Substitutions in an antibody Fv modelled against a Paenibacillus carrier domain-containing protein

The starting design is an antibody Fv that sits against a largely helical surface of a carrier domain-containing protein from Paenibacillus, using all three heavy-chain CDR loops and the first and third light-chain loops. Every structure and every change in binding described here comes from computation, not measurement.

Target sequence: MLYLNEQVIEETVKNYVKEFDRTTNLLGVTSVRNIIYILTDLENELGFQINDSFVREIKDLTVEKLIEVIPKHLK

Starting design: VH: QVQLVQSGAEVKKPGSSVKVSCKASGYTFSTSYIHWVRQAPGQGLEWMGIIQPGSGATYYNQRFKGRVTITADESTSTAYMELSSLRSEDTAVYYCARQEFLSGYIDYWGQGTLVTVSS VL: DIVMTQTPLSLSVTPGQPASISCRSSQSLLFKNGFNFLHWYLQKPGQSPQLLIYKASDRFSGVPDRFSGSGSGTDFTLKISRVEAEDVGVYYCMQNFHNPQTFGQGTKLEIK

Computed backbone of the complex, before any changes:
């Protein structure tokens, strides 16, 4: 489960951003439009819920942070 | 209700810096973006940059490369824009504006801060 | 940078008559999910900009239904079905499809 989630997260970001590593803050390399779609694609793929709690916890928009936080919000 | 209240008008000499504040209320400051947009007298709107207050991450319009710095202080729900090496053409009204994290658009604007650069 | 071109730059309208403002982008603003990242703002005299229309056609809360947006890709239109005195000001289209975010040069609406 954790390993599979990491792969899904990284591949989803690759659909929108050509070059990044897991510590790259996505706001610095792509548009807010792409960030919205990365998050909604992940919500659909992984079955977690984007709510106020998630938004407050996800302060750094990095792959590393997504991997950390998303499992805490699975449906 | 969402409100963005900016600091008062400033008169500056060429070569100096200005720092404009934008205090937010009526929503959770850390979960939304703050944009800065300026408008020279009689002119249109020019986007300067964006900050995510929770992370401090920013993106700047390259037209201001090296001269603009946008910061945020979560403890006071306040964003700041600092413009350095001021020139007369930097005379403008400076606006802060909010975009909700997932909304895809700017919805609320501050009242604007006039910065006048003259000798 | 995406260049946003508005026409006309100035518009003088008799109260009660329709008005139409065009905005053209140098690149498509249509995303794969069907949304256009094109928004319309009104700046009334002496005021800050206010949101009218987002995602090309969606009215923001409290905006009268006489305002409508249409278009897709590179060509967009804001229509006011019956202009009122309170509609005076400068209308801007804006894109946030790519950074930097950019505005059209503005269309000044006046009552004649």
């Amino acid at each position: 489960m954790l390993y599979l989630n990491e792969q899904v997260i990284e591949e989803t970001v690759k659909n929108y951003v050509k070059e990044f590593d897991r510590t790259t803050n996505l706001l610095g390399v792509t548009s807010v439009r792409n960030i919205i779609y990365i998050l909604t694609d992940l919500e659909n793929e992984l079955g977690f819920q984007i709510n106020d709690s998630f938004v407050r916890e996800i302060k750094d928009l990095t792959v590393e942070k997504l991997i950390e936080v998303i499992p805490k919000h699975l449906k | 209700q969402v409100q963005l209240v900016q600091s008062g008008a400033e008169v500056k000499k060429p070569g100096s810096s200005v720092k404009v504040s934008c205090k937010a209320s009526g929503y959770t400051f850390s979960t939304s973006y703050i944009h800065w947009v300026r408008q020279a007298p009689g002119q249109g709107l020019e986007w300067m940059g964006i900050i995510q207050p929770g992370s401090g991450a920013t993106y700047y319009n390259q037209r201001f490369k090296g001269r603009v710095t946008i910061t945020a202080d979560e403890s006071t729900s306040t964003a700041y824009m600092e413009l350095s090496s001021l020139r007369s053409e930097d005379t403008a009204v400076y606006y802060c504006a909010r975009q909700e994290f997932l909304s895809g658009y700017i919805d609320y604007w501050g009242q604007g801060t006039l910065v006048t650069v003259s000798s | 940078d995406i260049v946003m071109t508005q026409t006309p730059l100035s518009l003088s309208v008799t109260p009660g008559q329709p008005a139409s403002i065009s905005c053209r982008s140098s690149q498509s603003l249509l995303f794969k999910n069907g949304f256009n990242f094109l928004h319309w703002y009104l700046q009334k005299p002496g005021q800050s900009p206010q949101l009218l229309i987002y995602k090309a056609s969606d009215r923001f809360s409290g905006v009268p239904d006489r305002f409508s947006g249409s278009g897709s890709g590179t060509d967009f239109t804001l229509k006011i079905s019956r202009v009122e005195a309170e509609d005076v000001g400068v209308y801007y289209c804006m894109q946030n499809f790519h950074n930097p975010q950019t505005f059209g040069q503005g269309t000044k609406l006046e009552i004649k």

Residues are numbered sequentially along each chain. The heavy chain covers a hydrophobic patch that includes target Leu27, Val32, Ile36, Leu39, Val55 and Leu61, while the light chain gathers around target Arg33 and Tyr37. Each candidate makes one substitution in the incumbent, the best design so far, and is compared with it.

The first candidate carries light p.Phe37Leu, replacing a ring that lies against target Arg33 and Tyr37. Predicted affinity falls sharply, and the starting design remains the incumbent. The variant cannot be placed reliably on the target, but leucine probably lacks the flat face that suits a guanidinium group and an aromatic neighbour.

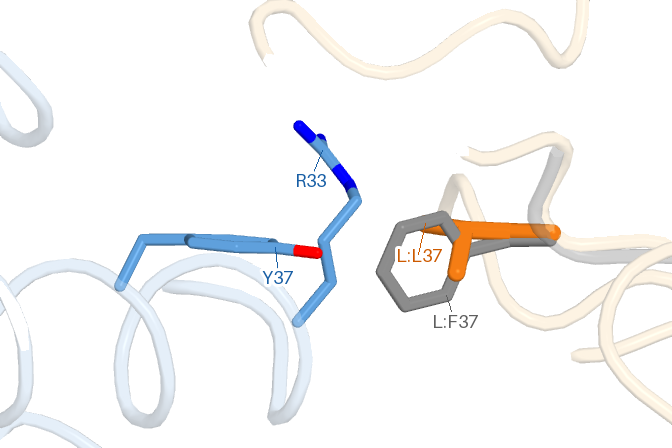
Light p.Phe37Leu is laid onto the earlier pose beside target Arg33 and Tyr37, with the old side chain gray, the new one orange and target residues blue. Here and below, any dashes link polar atoms that lie close in one sampled model; the text follows the consensus of the predictions, so the two can differ.

Heavy p.Ser55Lys changes a serine that hydrogen-bonds to the backbone of target Lys59 and touches target Asp60. The substitution is expected to hurt and is dropped. Its contacts are uncertain; a long, positive side chain may fit poorly beside that lysine, despite the nearby aspartate.

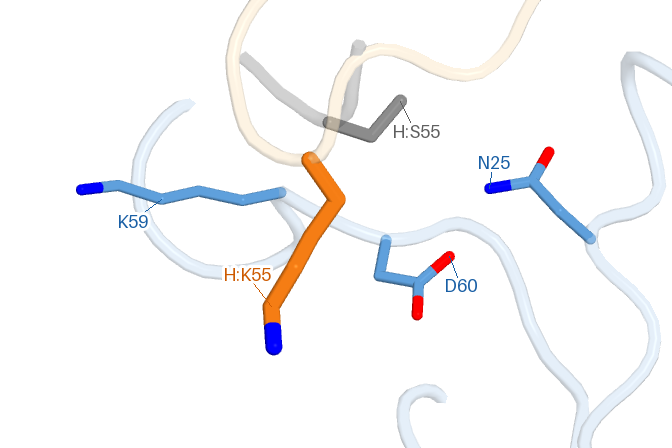
Heavy p.Ser55Lys is shown with target Asn25, Lys59 and Asp60.

Heavy p.Thr31Ser removes a methyl group from a residue resting on target Val55. Predicted affinity is lower, so threonine stays. No dependable structure emerges, though the loss of a small hydrophobic contact is a plausible cause.

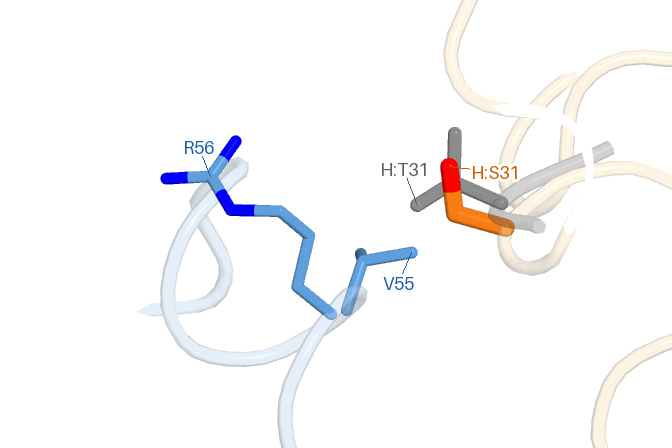
Heavy p.Thr31Ser is shown with target Val55 and Arg56.

Light p.Phe35Leu alters a residue that only grazes target Tyr37. The predicted effect is negative, and the incumbent stands. The new arrangement is unresolved, and so faint an original contact hardly explains the result.

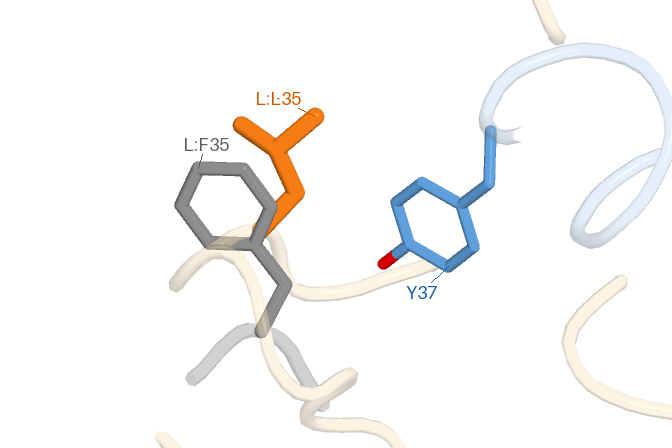
Light p.Phe35Leu appears beside target Tyr37.

Light p.Phe35Ser swaps the same grazing ring for a small polar group. It too is predicted to be damaging and is set aside, again without a trustworthy structure. Since neither leucine nor serine stands in for it, the ring may support the shape of its own loop.

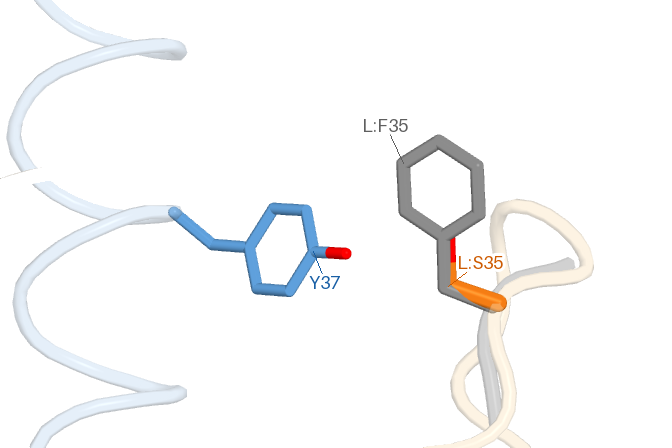
Light p.Phe35Ser appears beside target Tyr37.

Heavy p.Tyr59Trp enlarges a ring that lies over target Gly28. Predicted affinity falls, and tyrosine is retained. The indole's position is uncertain, but glycine lets a ring come close to the helix backbone, where extra width may be hard to accommodate.

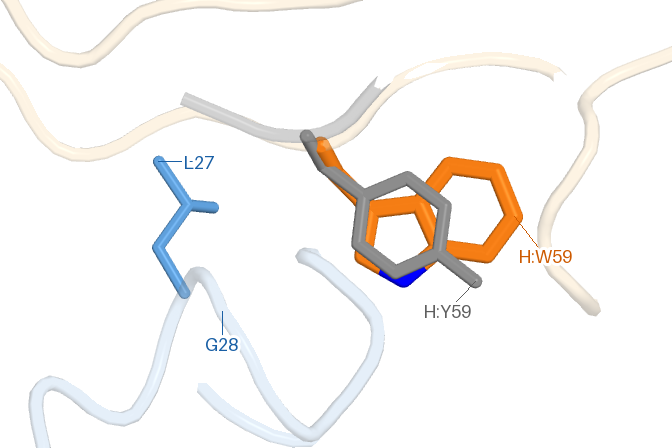
Heavy p.Tyr59Trp is shown with target Leu27 and Gly28.

Heavy p.Gln52Tyr replaces a glutamine that hydrogen-bonds to the backbone of target Lys59 and contacts target Leu61. Predicted affinity rises, making this candidate the incumbent. Tyrosine keeps the leucine contact and gives up the hydrogen bond. Its broad, rigid ring may cover this partly hydrophobic site well enough to outweigh that loss.

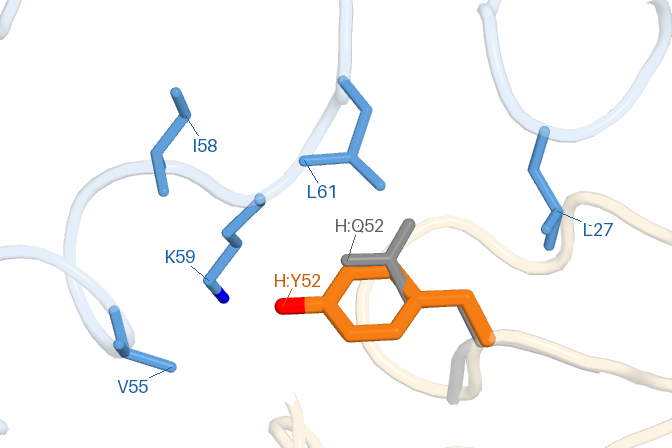
Heavy p.Gln52Tyr is shown among target Leu27, Val55, Ile58, Lys59 and Leu61.

Light p.Asn33Ile removes an amide that both touches target Tyr37 and hydrogen-bonds to it. Predicted affinity is much lower, and asparagine stays. The complex is not modelled with confidence, but an isoleucine side chain cannot form that bond, which probably contributes.

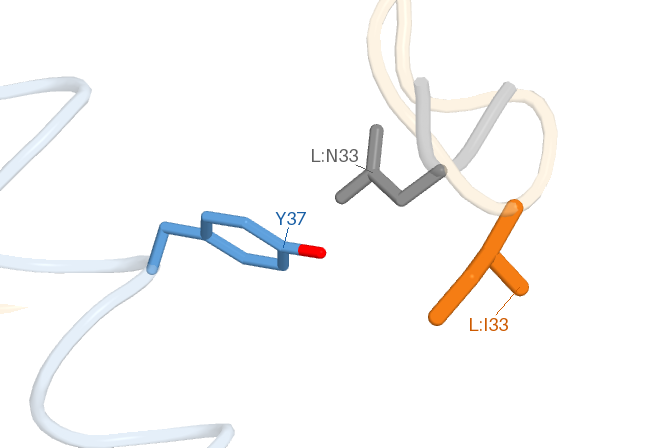
Light p.Asn33Ile appears beside target Tyr37.

Heavy p.Gly104Tyr adds a large side chain where glycine scarcely reaches target Ile36. The predicted effect is strongly positive, and the substitution joins heavy Tyr52 in the incumbent. The new ring settles against target Ile36. Elsewhere, heavy Ile50 gains contact with target Leu27, while heavy Leu102 loses contact with target Ile50. The likeliest explanation is that tyrosine fills vacant space over a hydrophobic part of the helix.

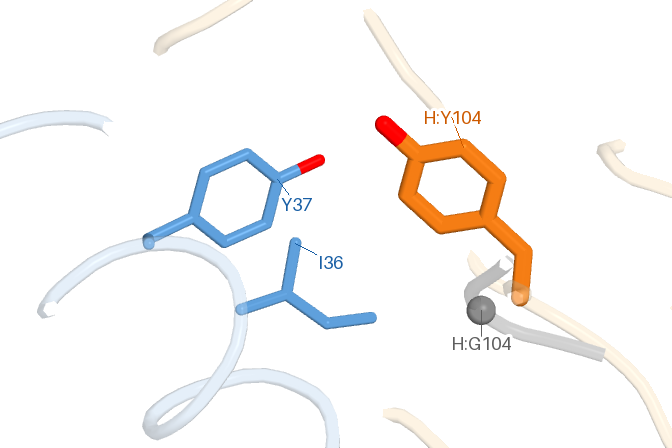
Heavy p.Gly104Tyr is shown with target Ile36 and Tyr37.

Heavy p.Ser55His changes a serine that, in this incumbent, simply rests against target Asp60. Predicted affinity falls steeply, and the candidate is discarded. Yet histidine keeps that contact, touches and hydrogen-bonds to target Asn25, and forms a backbone-to-backbone hydrogen bond with target Lys59. Heavy Tyr52 and Leu102 also gain contacts, although light Lys32 loses its hydrogen bond to target Tyr16. These changes do not explain the outcome: a richer set of modelled contacts need not mean higher predicted affinity.

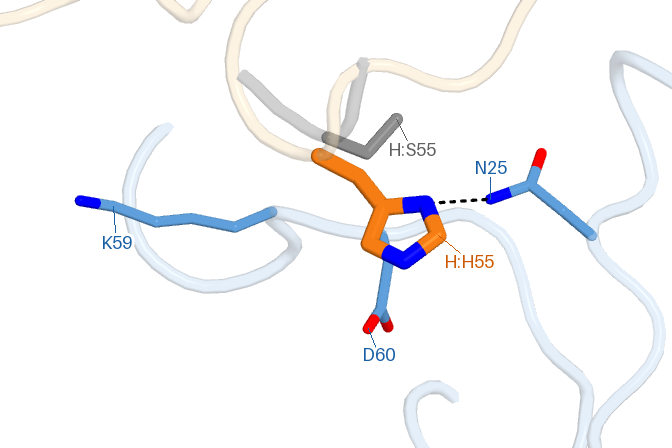
Heavy p.Ser55His is shown with target Asn25, Lys59 and Asp60.

Light p.Phe97Arg replaces a residue that lies against target Arg33 and hydrogen-bonds to it through its own backbone. This is predicted to be very damaging, so phenylalanine remains. No reliable placement is available, but setting one positive charge beside another is probably unfavorable.

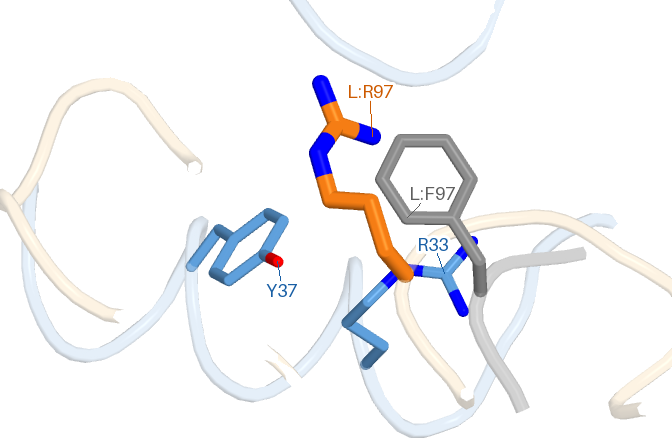
Light p.Phe97Arg is shown with target Arg33 and Tyr37.

Heavy p.Ile50Val shortens the side chain that now meets target Leu27. Predicted affinity is far lower, and the incumbent is unchanged. Valine only brushes the leucine, suggesting that the reach of one extra carbon matters here.

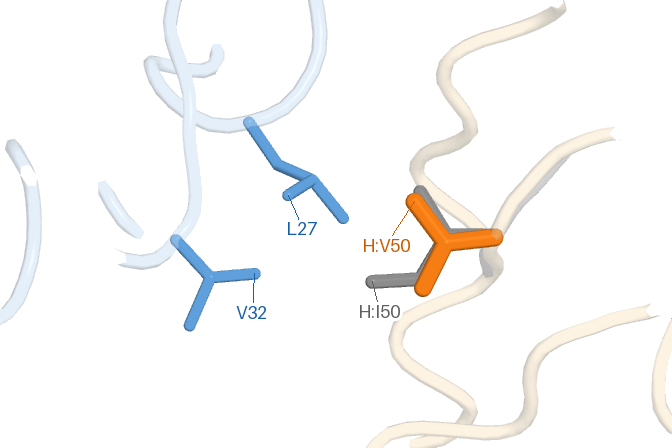
Heavy p.Ile50Val is shown with target Leu27 and Val32.

Heavy p.Ser55Lys recurs, now alongside heavy Tyr52 and Tyr104, replacing the serine that touches target Asp60. It is expected to hurt considerably and is not kept. Its contacts again cannot be assigned. Taken together, the lysine and histidine results suggest that this position prefers a small residue.

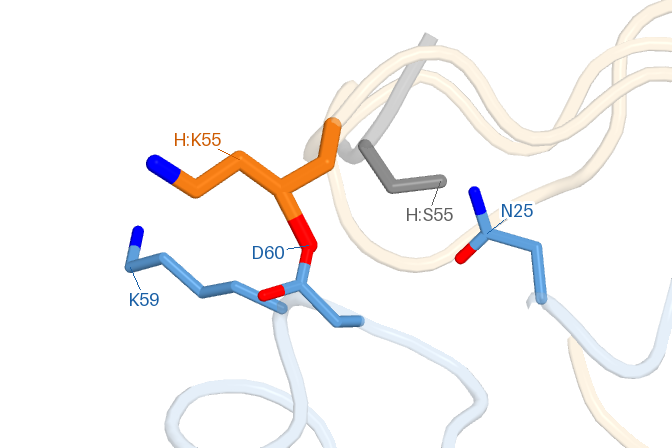
Heavy p.Ser55Lys appears beside target Asn25, Lys59 and Asp60.

Light p.Phe31Gln puts an amide in place of a ring that contacts target Arg33 and Tyr37. Predicted affinity is higher, and this candidate becomes the incumbent. Glutamine hydrogen-bonds to the arginine while still touching the tyrosine. Heavy Leu102 regains target Ile50, and light Lys32 loses its hydrogen bond to target Tyr16, which therefore seems dispensable. At this position a polar partner may suit the arginine better than a ring does.

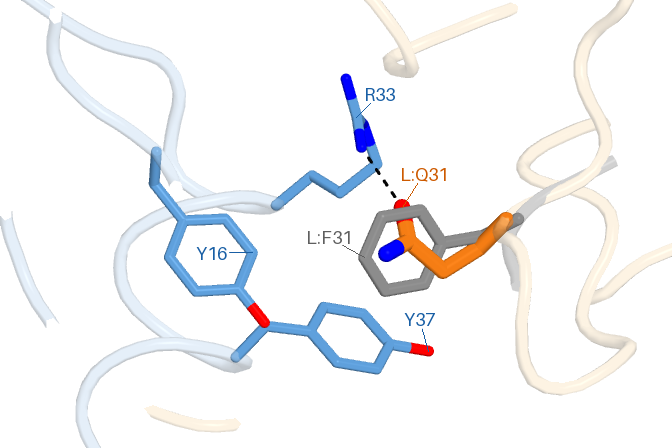
Light p.Phe31Gln is shown with target Tyr16, Arg33 and Tyr37.

Light p.Phe97Trp enlarges the residue that meets target Arg33 through packing and a backbone hydrogen bond. The predicted effect is strongly negative, and phenylalanine is kept. Tryptophan preserves both interactions, so the contacts leave the result unexplained; its bulk may strain the surrounding loops.

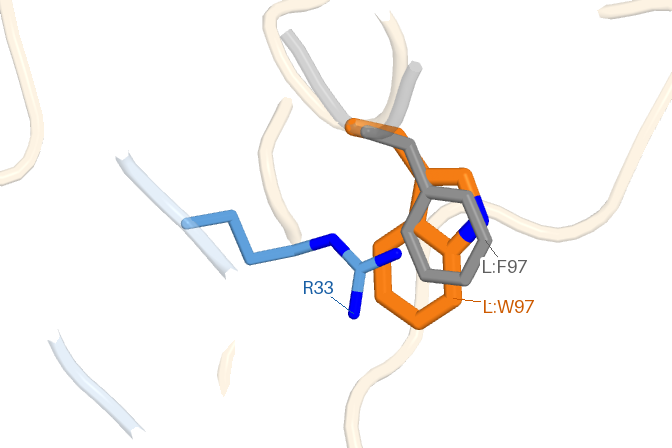
Light p.Phe97Trp appears beside target Arg33.

The best design of the series combines heavy p.Gln52Tyr, heavy p.Gly104Tyr and light p.Phe31Gln. Its predicted affinity is much higher than that of the starting design, and its interface is modelled with confidence.

Final design: VH: QVQLVQSGAEVKKPGSSVKVSCKASGYTFSTSYIHWVRQAPGQGLEWMGIIYPGSGATYYNQRFKGRVTITADESTSTAYMELSSLRSEDTAVYYCARQEFLSYYIDYWGQGTLVTVSS VL: DIVMTQTPLSLSVTPGQPASISCRSSQSLLQKNGFNFLHWYLQKPGQSPQLLIYKASDRFSGVPDRFSGSGSGTDFTLKISRVEAEDVGVYYCMQNFHNPQTFGQGTKLEIK

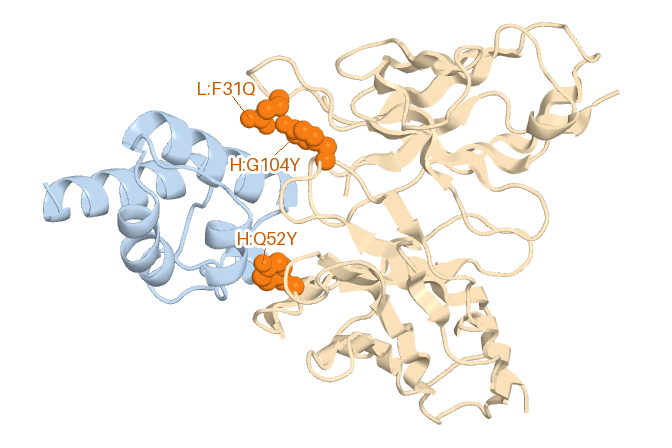
The whole final complex is shown with the target pale blue, the binder pale orange and the side chains that differ from the start as orange spheres.

Against this target, the predictions favor a heavy chain that covers the hydrophobic patch closely. Heavy Tyr104 supplies a ring over target Ile36, heavy Ile50 has the length to reach target Leu27, and heavy Tyr52 lies against target Lys59 in the final model. Heavy Thr31 is preferred to serine beside target Val55. Heavy Tyr33, Phe101 and Leu102 add further hydrophobic contacts, though no candidate tests them.

On the light chain, the predictions favor a mixture of rings and amides around target Arg33 and Tyr37: phenylalanine at positions 35, 37 and 97, with glutamine at 31 and asparagine at 33 providing hydrogen bonds. They argue against trimming the rings at light 35 and 37, putting isoleucine at light 33 or arginine at light 97, and replacing the small heavy Ser55 with lysine or histidine. Added bulk is expected to help where there seems to be room, as at heavy 104, but to hurt where tryptophan replaces a ring already in contact, as at heavy 59 and light 97.